The target is a DUF3574 domain-containing protein from an Acidobacteriota bacterium.

Target sequence: MLQPNSVKITMLFPLFANDRAPFPLETWKWWSRSIIAIGAYHEFFTRGEWEGQFEHHRCVTMILESDQQFEQVEAFLREAREKFGQQVMYLEAANVYFQLV

Starting nanobody, numbered sequentially along the chain: EVQLVESGGGLVQAGGSLRLSCAASGFTTNLFPATWYRQAPGKEREWVAAINEFGATNYADSVKGRFTISRDNSKNTVYLQMNSLKPEDTAVYYCNVEIYISRVDLEDYWGQGTQVTVSS

A model of the two together, with the target as the first chain:
Amino acid sequence: MLQPNSVKITMLFPLFANDRAPFPLETWKWWSRSIIAIGAYHEFFTRGEWEGQFEHHRCVTMILESDQQFEQVEAFLREAREKFGQQVMYLEAANVYFQLV
Amino acid sequence: EVQLVESGGGLVQAGGSLRLSCAASGFTTNLFPATWYRQAPGKEREWVAAINEFGATNYADSVKGRFTISRDNSKNTVYLQMNSLKPEDTAVYYCNVEIYISRVDLEDYWGQGTQVTVSS
């Protein structure tokens, strides 16, 4: 019987600033170092529709193994909000069953 | 080592077209973000067009609808097709790419630039 045993999070990061400019290199250097320090992740690129506009994002998913990782994610997203010039950052969490076979 | 070579610049009359190329070598991946910048005499360098490693593009307002950034992964080359050129487009154009030089280290590289001159 499958019971949830893990939390999966999903985060979205904009590829371009609100004025359509690319973000500075230093933003992506900070991003890369911060995300890998939290834990293993998968990434992919998405196009979403929001309020009549298509937006491109870098999507990251992680299976969390501890409350400490979630605290790291929250701190990371608070800083990312400022670094990416966003009013809010997308965070989704779901209870999942995870197994390596 | 990573090397970038820009080409395709030159002198052209207003309303004309040019295609710039930025050929990258010295690394093993075909997927990298690239941005074209330009700098006119006495002005600060400005971004013109960007393409990420997966093909999403964006443009500065001053060139949107006239310029197109694209890439050919088989040649590790990024292009800037410039149509309907104006004297205001006169500048040295620079290619910038961002490459992981290790699992966590991201660095950028610049070409030496190619001159575009648009006469009226």

All structures and outcomes here are computed rather than measured, and real binding may differ.

## Design 1: p.Asp108Val

Binder Asp108, in CDR3, rests against Leu25 in a target helix. With p.Asp108Val, the nanobody is predicted to bind worse than the starting design, which is kept. The variant has no reliable placement on the target. Valine might seem a natural partner for leucine, so the aspartate probably contributes something beyond this contact.

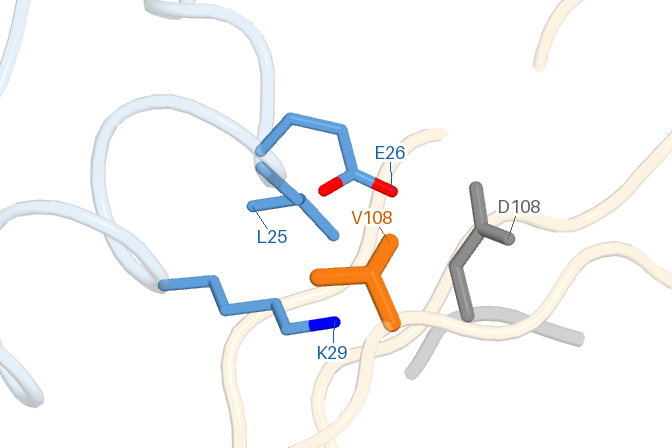
The p.Asp108Val substitution near target Leu25, Glu26 and Lys29, with the old side chain in gray, the new one in orange and target residues in blue. Throughout, dashed lines are the polar contacts of just the one model drawn; the discussion ignores those that don't recur across predictions.

## Design 2: p.Val104Thr

The substitution p.Val104Thr puts a hydroxyl in place of a methyl on a CDR3 residue that touches the target's helical Ile36. It is predicted to be neutral, and the starting design stays. Threonine still meets Ile36, presumably because its branched shape closely resembles that of valine.

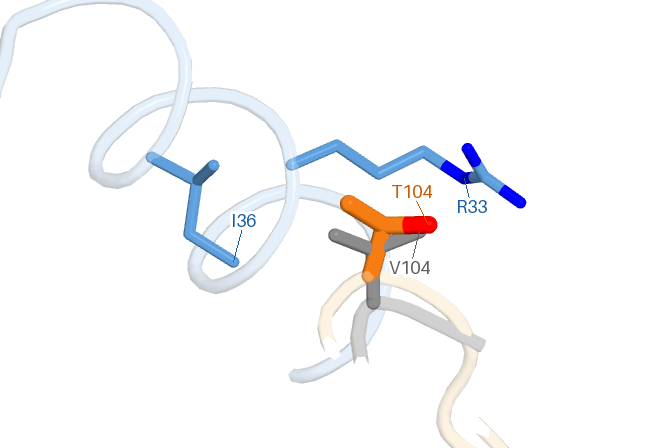
Binder p.Val104Thr with target Arg33 and Ile36.

## Design 3: p.Glu53Met

In CDR2, Glu53 lies against target Phe45 and forms a salt bridge with target Arg58, both on strands. The modelled interaction gets weaker with p.Glu53Met, and the substitution is dropped. The complex is too uncertain to read new contacts from. Methionine could in principle cover the aromatic ring, but it cannot pair with arginine, which may explain the loss.

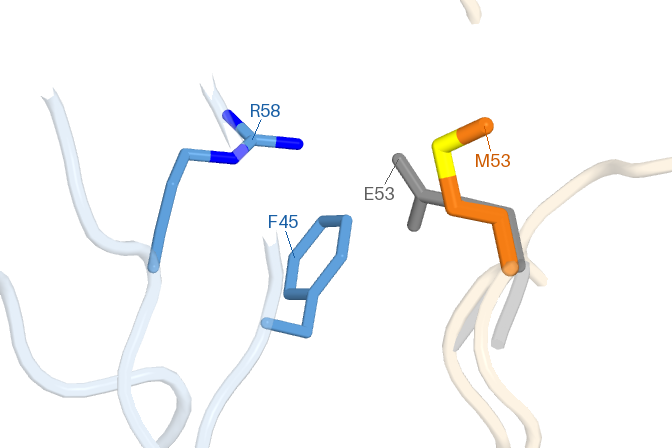
The p.Glu53Met variant laid onto the earlier design's pose, beside target Phe45 and Arg58.

## Design 4: p.Asp105Gln

Asp105 in CDR3 makes a salt bridge to Arg33 on the target helix, and p.Asp105Gln replaces it with a longer, uncharged amide. This design is inferior by the score and is set aside. No dependable binding pose emerges. Glutamine can form hydrogen bonds, but probably cannot make up for the lost attraction to the arginine.

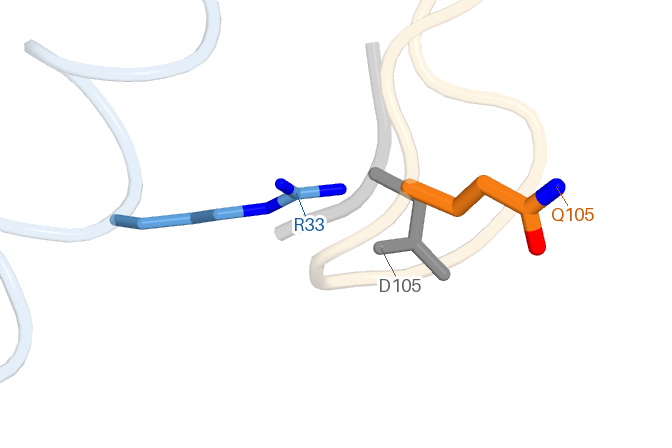
The p.Asp105Gln variant superposed on the earlier design's pose, with target Arg33.

## Design 5: p.Glu98His

The CDR3 residue Glu98 touches target Leu25. After p.Glu98His the modelled interface improves, making this the best design so far. Histidine keeps the Leu25 contact, while in CDR2 Ala50 now reaches target Phe16 and Phe54 reaches target Glu43. A largely neutral ring may sit more comfortably against leucine than a carboxylate, which is costly to shield from water.

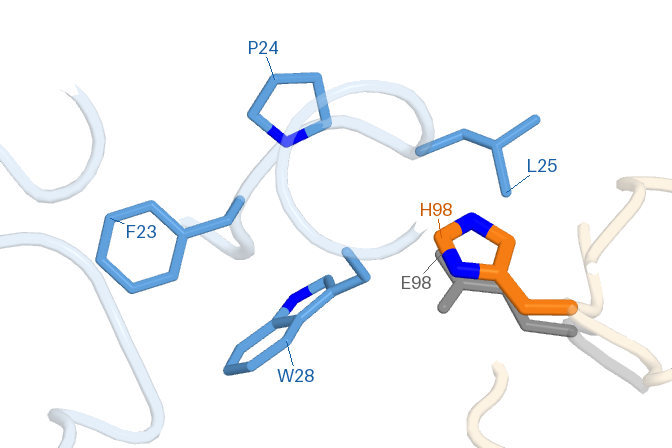
Binder p.Glu98His among target Phe23, Pro24, Leu25 and Trp28.

## Design 6: p.Leu106Ala

Leu106 in CDR3 nestles against Leu25, Trp28 and Lys29 of the target helix. Shortening it to a methyl group with p.Leu106Ala is predicted to be deleterious, so p.Glu98His alone remains the best design so far. The model cannot place the variant with confidence. Alanine is likely too small to cover the hydrophobic surface that leucine spans.

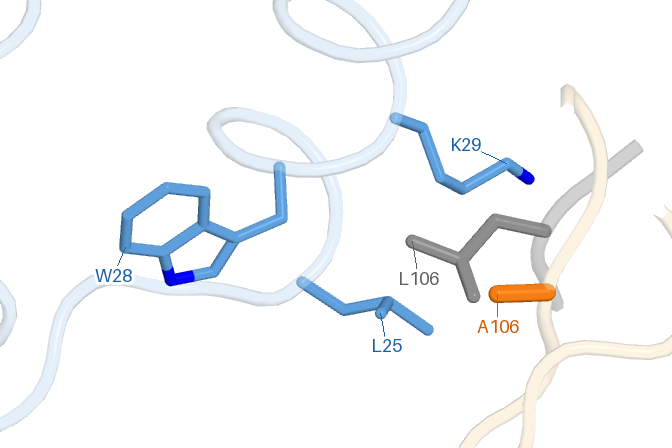
Binder p.Leu106Ala facing target Leu25, Trp28 and Lys29.

## Design 7: p.Leu106Gln

With p.Leu106Gln, the same leucine, which contacts target Leu25, Trp28 and Lys29, becomes a polar residue of similar size. The nanobody is predicted to bind far worse, and leucine is retained. Again the pose is unresolved. Bulk alone seems insufficient here, as an amide would give up hydrogen bonds to water for a mostly nonpolar surface.

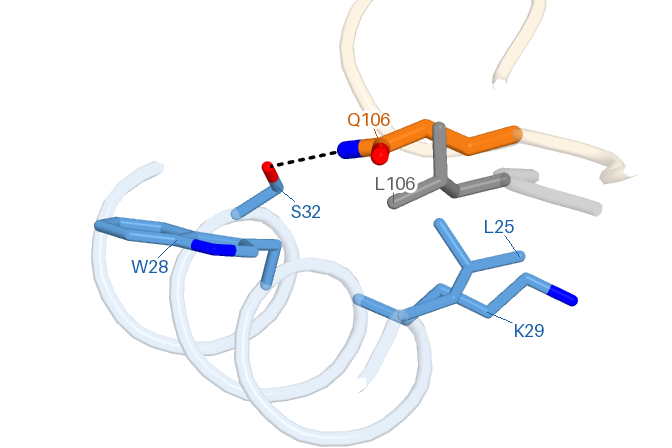
Binder p.Leu106Gln with target Leu25, Trp28, Lys29 and Ser32.

## Design 8: p.Tyr100Leu

Tyr100 in CDR3 both leans on target Ser32 and hydrogen bonds to it. The modelled interface deteriorates with p.Tyr100Leu, which is not carried forward. There is no trustworthy arrangement of the complex to inspect. Leucine lacks both the hydroxyl and the flat ring, and either loss could be responsible.

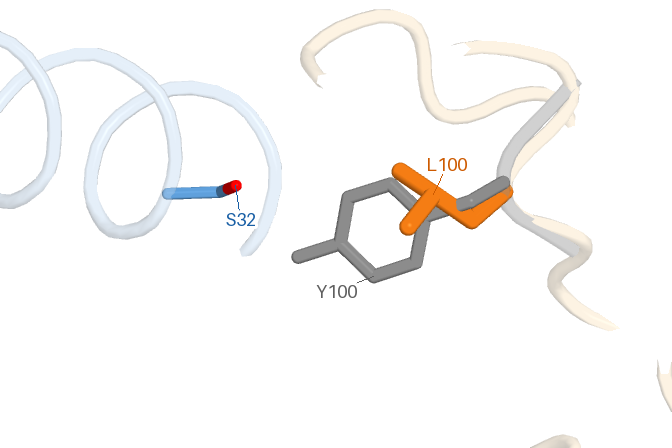
Binder p.Tyr100Leu next to target Ser32.

## Design 9: p.Val104Ile

The substitution p.Val104Ile adds a carbon to the CDR3 side chain that meets target Ile36. Predicted binding is about the same, and the best design so far keeps its valine. Isoleucine holds the Ile36 contact, although binder Phe54 no longer touches target Glu43. The extra carbon apparently finds no further surface to cover.

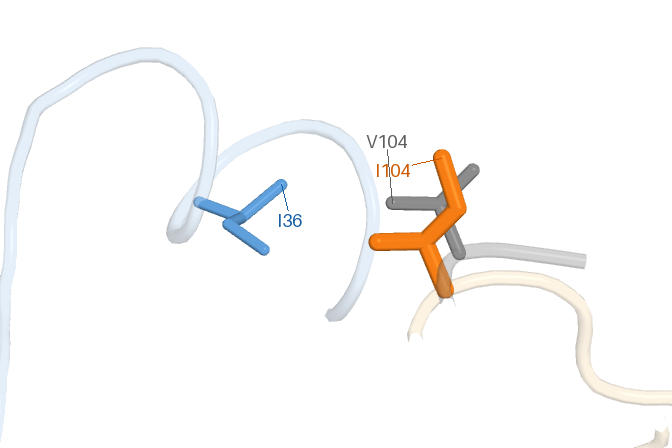
Binder p.Val104Ile opposite target Ile36.

## Design 10: p.Phe54Asp

Phe54 in CDR2 contacts target Glu43, Phe45 and Arg58, and p.Phe54Asp exchanges its ring for a small acid. The result is superior by the score, so p.Phe54Asp/p.Glu98His becomes the best design so far.

Asp54 touches only Phe45, which binder Glu53 also contacts again. Binder Ala56 loses its contact with Phe45, and Leu106 moves off target Lys29. These changes do not readily explain the gain. A negative charge near target Arg58 may help, but Asp54 shows no salt bridge to it.

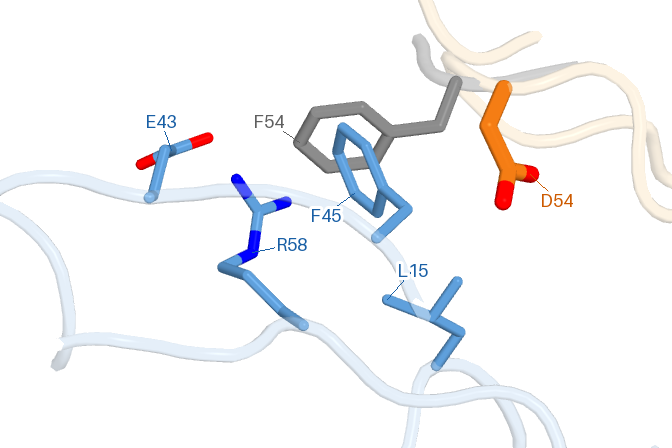
Binder p.Phe54Asp with target Leu15, Glu43, Phe45 and Arg58.

## Design 11: p.Asp108Tyr

Asp108 still lies against target Leu25 when p.Asp108Tyr introduces a large aromatic side chain. The modelled interaction gets much weaker, and the substitution is discarded. The nanobody has no well-defined position on the target. Crowding is possible, but since the smaller valine is also unfavorable, removal of the carboxylate is the simpler shared explanation.

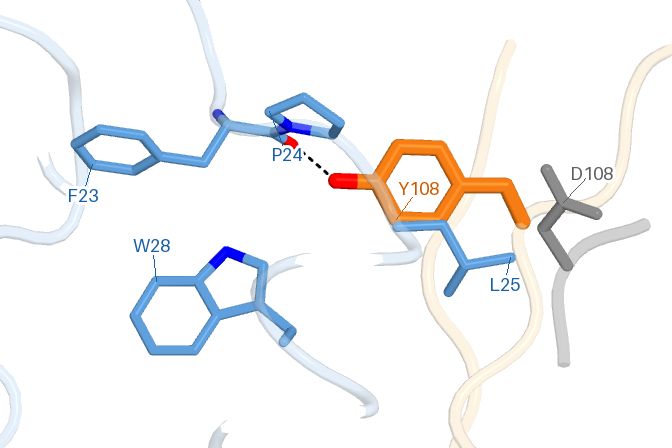
Binder p.Asp108Tyr near target Phe23, Pro24, Leu25 and Trp28.

## Design 12: p.Leu106Lys

Leu106 now contacts target Leu25 and Trp28, and p.Leu106Lys gives this position a long, positively charged side chain. It is predicted to be strongly deleterious and is not kept. The model settles on no clear pose. Lysine would bring a charge to a nonpolar patch, close to the target's own Lys29. Together with alanine and glutamine, it suggests that the site needs a sizeable hydrophobic residue.

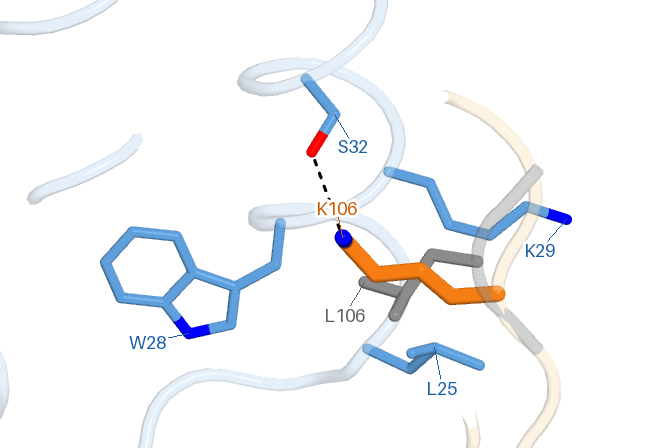
Binder p.Leu106Lys beside target Leu25, Trp28, Lys29 and Ser32.

## Design 13: p.Asp108Asn

The substitution p.Asp108Asn removes the charge from the residue beside target Leu25 while nearly preserving its shape. This design is far inferior by the score, so aspartate stays. Its placement on the target is uncertain. Valine, tyrosine and asparagine all lack the carboxylate, which points to that group as the important feature. It might support the CDR3 conformation or attract nearby target Lys29, but the Leu25 contact does not explain its role.

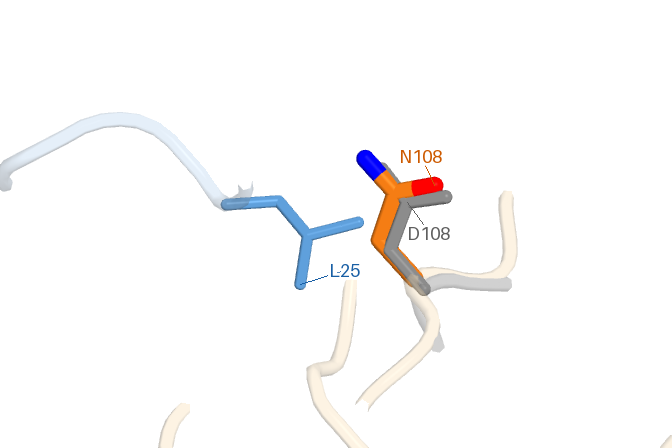
Binder p.Asp108Asn with target Leu25.

## Design 14: p.Val104Thr

Val104, still touching target Ile36, receives p.Val104Thr again, this time on the p.Phe54Asp/p.Glu98His background. The modelled interaction is essentially unchanged, and valine remains. Threonine preserves the Ile36 contact as before. The position seems to accept any of the β-branched side chains, perhaps because it is partly exposed to water.

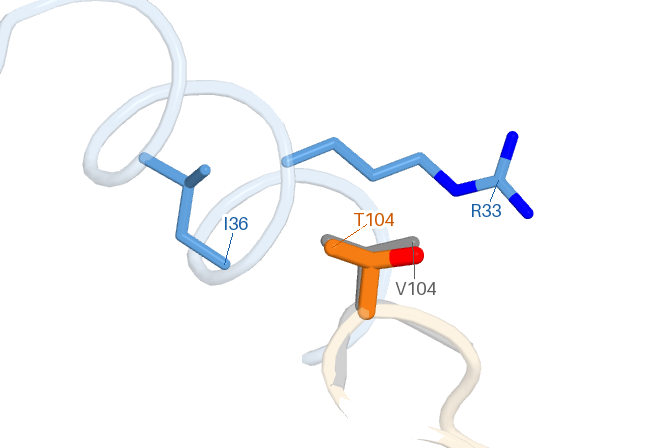
Binder p.Val104Thr on the newer background, with target Arg33 and Ile36.

## Design 15: p.Asp105Glu

With p.Asp105Glu, the CDR3 acid that pairs with target Arg33 grows by a methylene group. The substitution is predicted to be neutral and is not adopted. Glutamate maintains the salt bridge. Since the similarly sized glutamine is unfavorable in an earlier background, charge appears to matter more here than length.

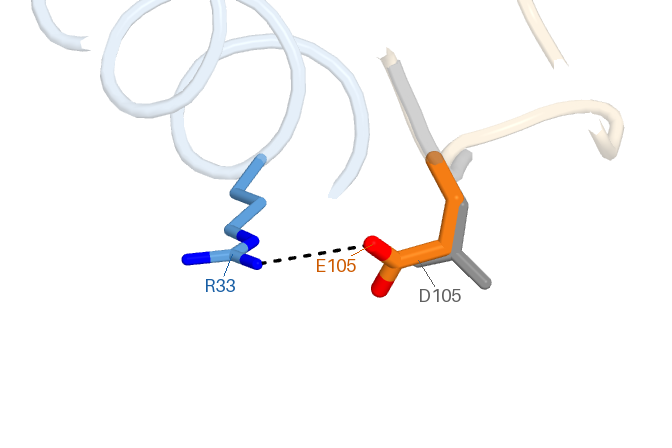
Binder p.Asp105Glu alongside target Arg33.

## Design 16: p.Pro33Phe

Binder Pro33, in CDR1, has no consistent contact with the target. With p.Pro33Phe the nanobody is predicted to bind better, and p.Pro33Phe/p.Phe54Asp/p.Glu98His is now the best design so far.

The new ring lies against Leu15 and Phe16 in a target loop, and the neighboring binder Phe32 gains contacts with target Trp28, Phe45 and Arg58. Binder Glu53 loses its salt bridge to Arg58, and binder Asn58 loses its hydrogen bond to the backbone of target Arg20. The hydrophobic surface newly covered by CDR1 probably outweighs these polar losses.

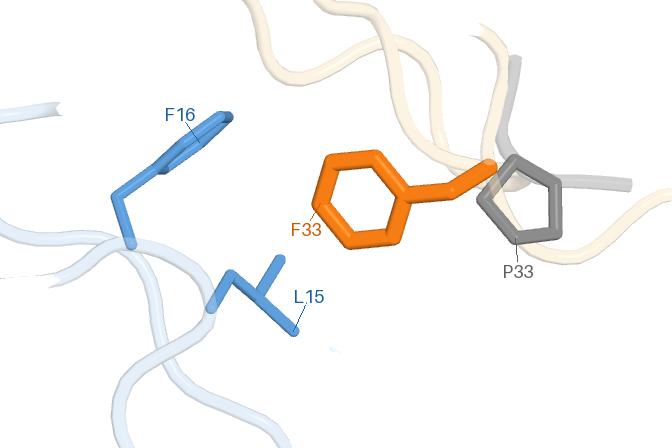
Binder p.Pro33Phe with target Leu15 and Phe16.

## Design 17: p.Asn58Ser

Binder Asn58 in CDR2 touches Phe16 and Arg20 in the target loop. Shortening it with p.Asn58Ser leaves the score about level, so asparagine is kept.

Serine stays against Phe16 and hydrogen bonds to the Arg20 backbone. Binder Glu53 regains its salt bridge with target Arg58 but also comes close to the like-charged target Glu43. Meanwhile, binder Phe32 loses target Phe45, and binder Phe33 and Asn52 lose target Leu15. The gains and losses plausibly cancel.

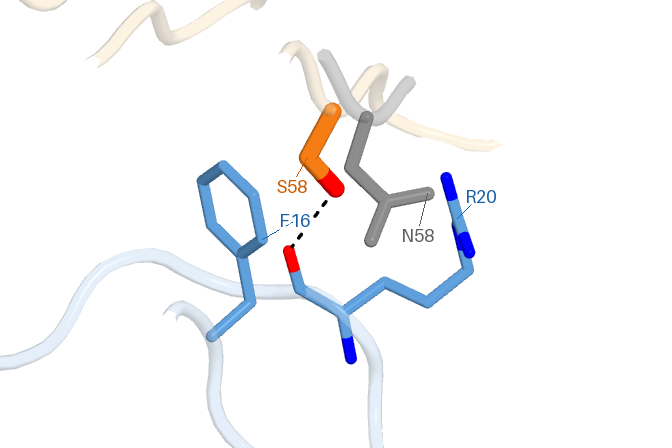
Binder p.Asn58Ser near target Phe16 and Arg20.

## Design 18: p.Arg103Pro

Arg103 in CDR3 makes no lasting contact with the target. On introducing p.Arg103Pro, the modelled interaction gets stronger, and the substitution is carried forward.

Proline only grazes target Ser32, but binder Tyr100 recovers its contact and hydrogen bond with that serine. The benefit is therefore likely indirect: proline restricts the backbone and may hold the loop in a shape that positions the tyrosine. Removing a positive charge from the vicinity of target Lys29 and Arg33 could also contribute.

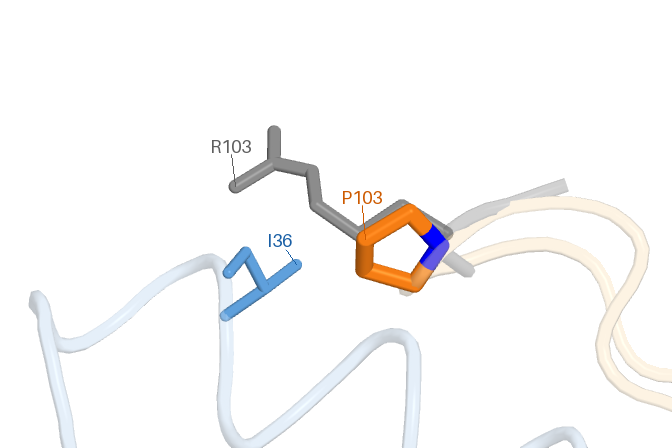
Binder p.Arg103Pro with target Ile36.

## The resulting nanobody

The best design overall is p.Pro33Phe/p.Phe54Asp/p.Glu98His/p.Arg103Pro. It is predicted to bind far better than the starting nanobody, and its interface is modelled with confidence.

Final sequence: EVQLVESGGGLVQAGGSLRLSCAASGFTTNLFFATWYRQAPGKEREWVAAINEDGATNYADSVKGRFTISRDNSKNTVYLQMNSLKPEDTAVYYCNVHIYISPVDLEDYWGQGTQVTVSS

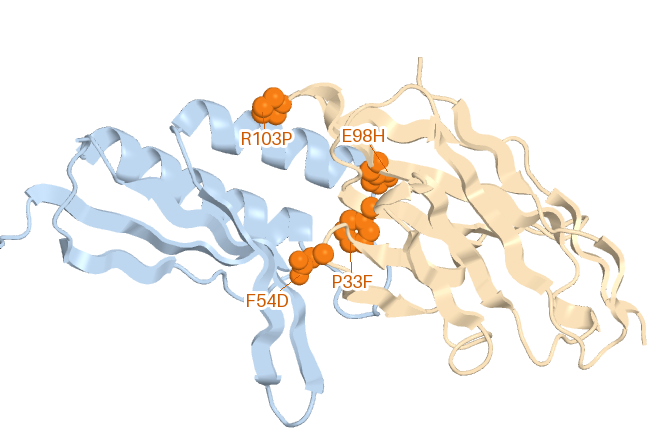
The whole final complex, with the target in pale blue, the binder in pale orange and the side chains that differ from the start as orange spheres.

## What the predictions favor

Along the target helix, the predictions favor a substantial hydrophobic side chain at binder position 106, where leucine covers target Leu25 and Trp28. Histidine is preferred over glutamate at binder position 98, also beside Leu25. Binder Tyr100 hydrogen bonds to target Ser32 and, in the final model, Arg58, and proline at position 103 appears to support it. Binder position 104, against target Ile36, accepts valine, threonine or isoleucine.

At the target loop, an aromatic residue at binder position 33 is favored for covering Leu15 and Phe16, with binder Phe32 reaching target Trp28, Phe45 and Arg58. Binder position 58 takes asparagine or serine. Framework Trp47 lies along target Arg20, Ala21 and Pro22, while binder Asp61 and Glu107 form salt bridges with target Arg20 and Lys29 respectively, although none of these binder residues is tested by substitution.

Acidic side chains are favored at several binder positions: aspartate at 108, aspartate or glutamate at 105, and Glu53 and Asp54 beside target Phe45. The support for Glu53 and Asp105 comes from earlier designs, as their salt bridges are absent from the final model.

The predictions argue against a small, polar or positively charged residue at binder position 106, against leucine in place of Tyr100, and against removing the charge at 53, 105 or, above all, 108. A hydrophobic neighbor on the target is not reason enough to make a binder residue hydrophobic.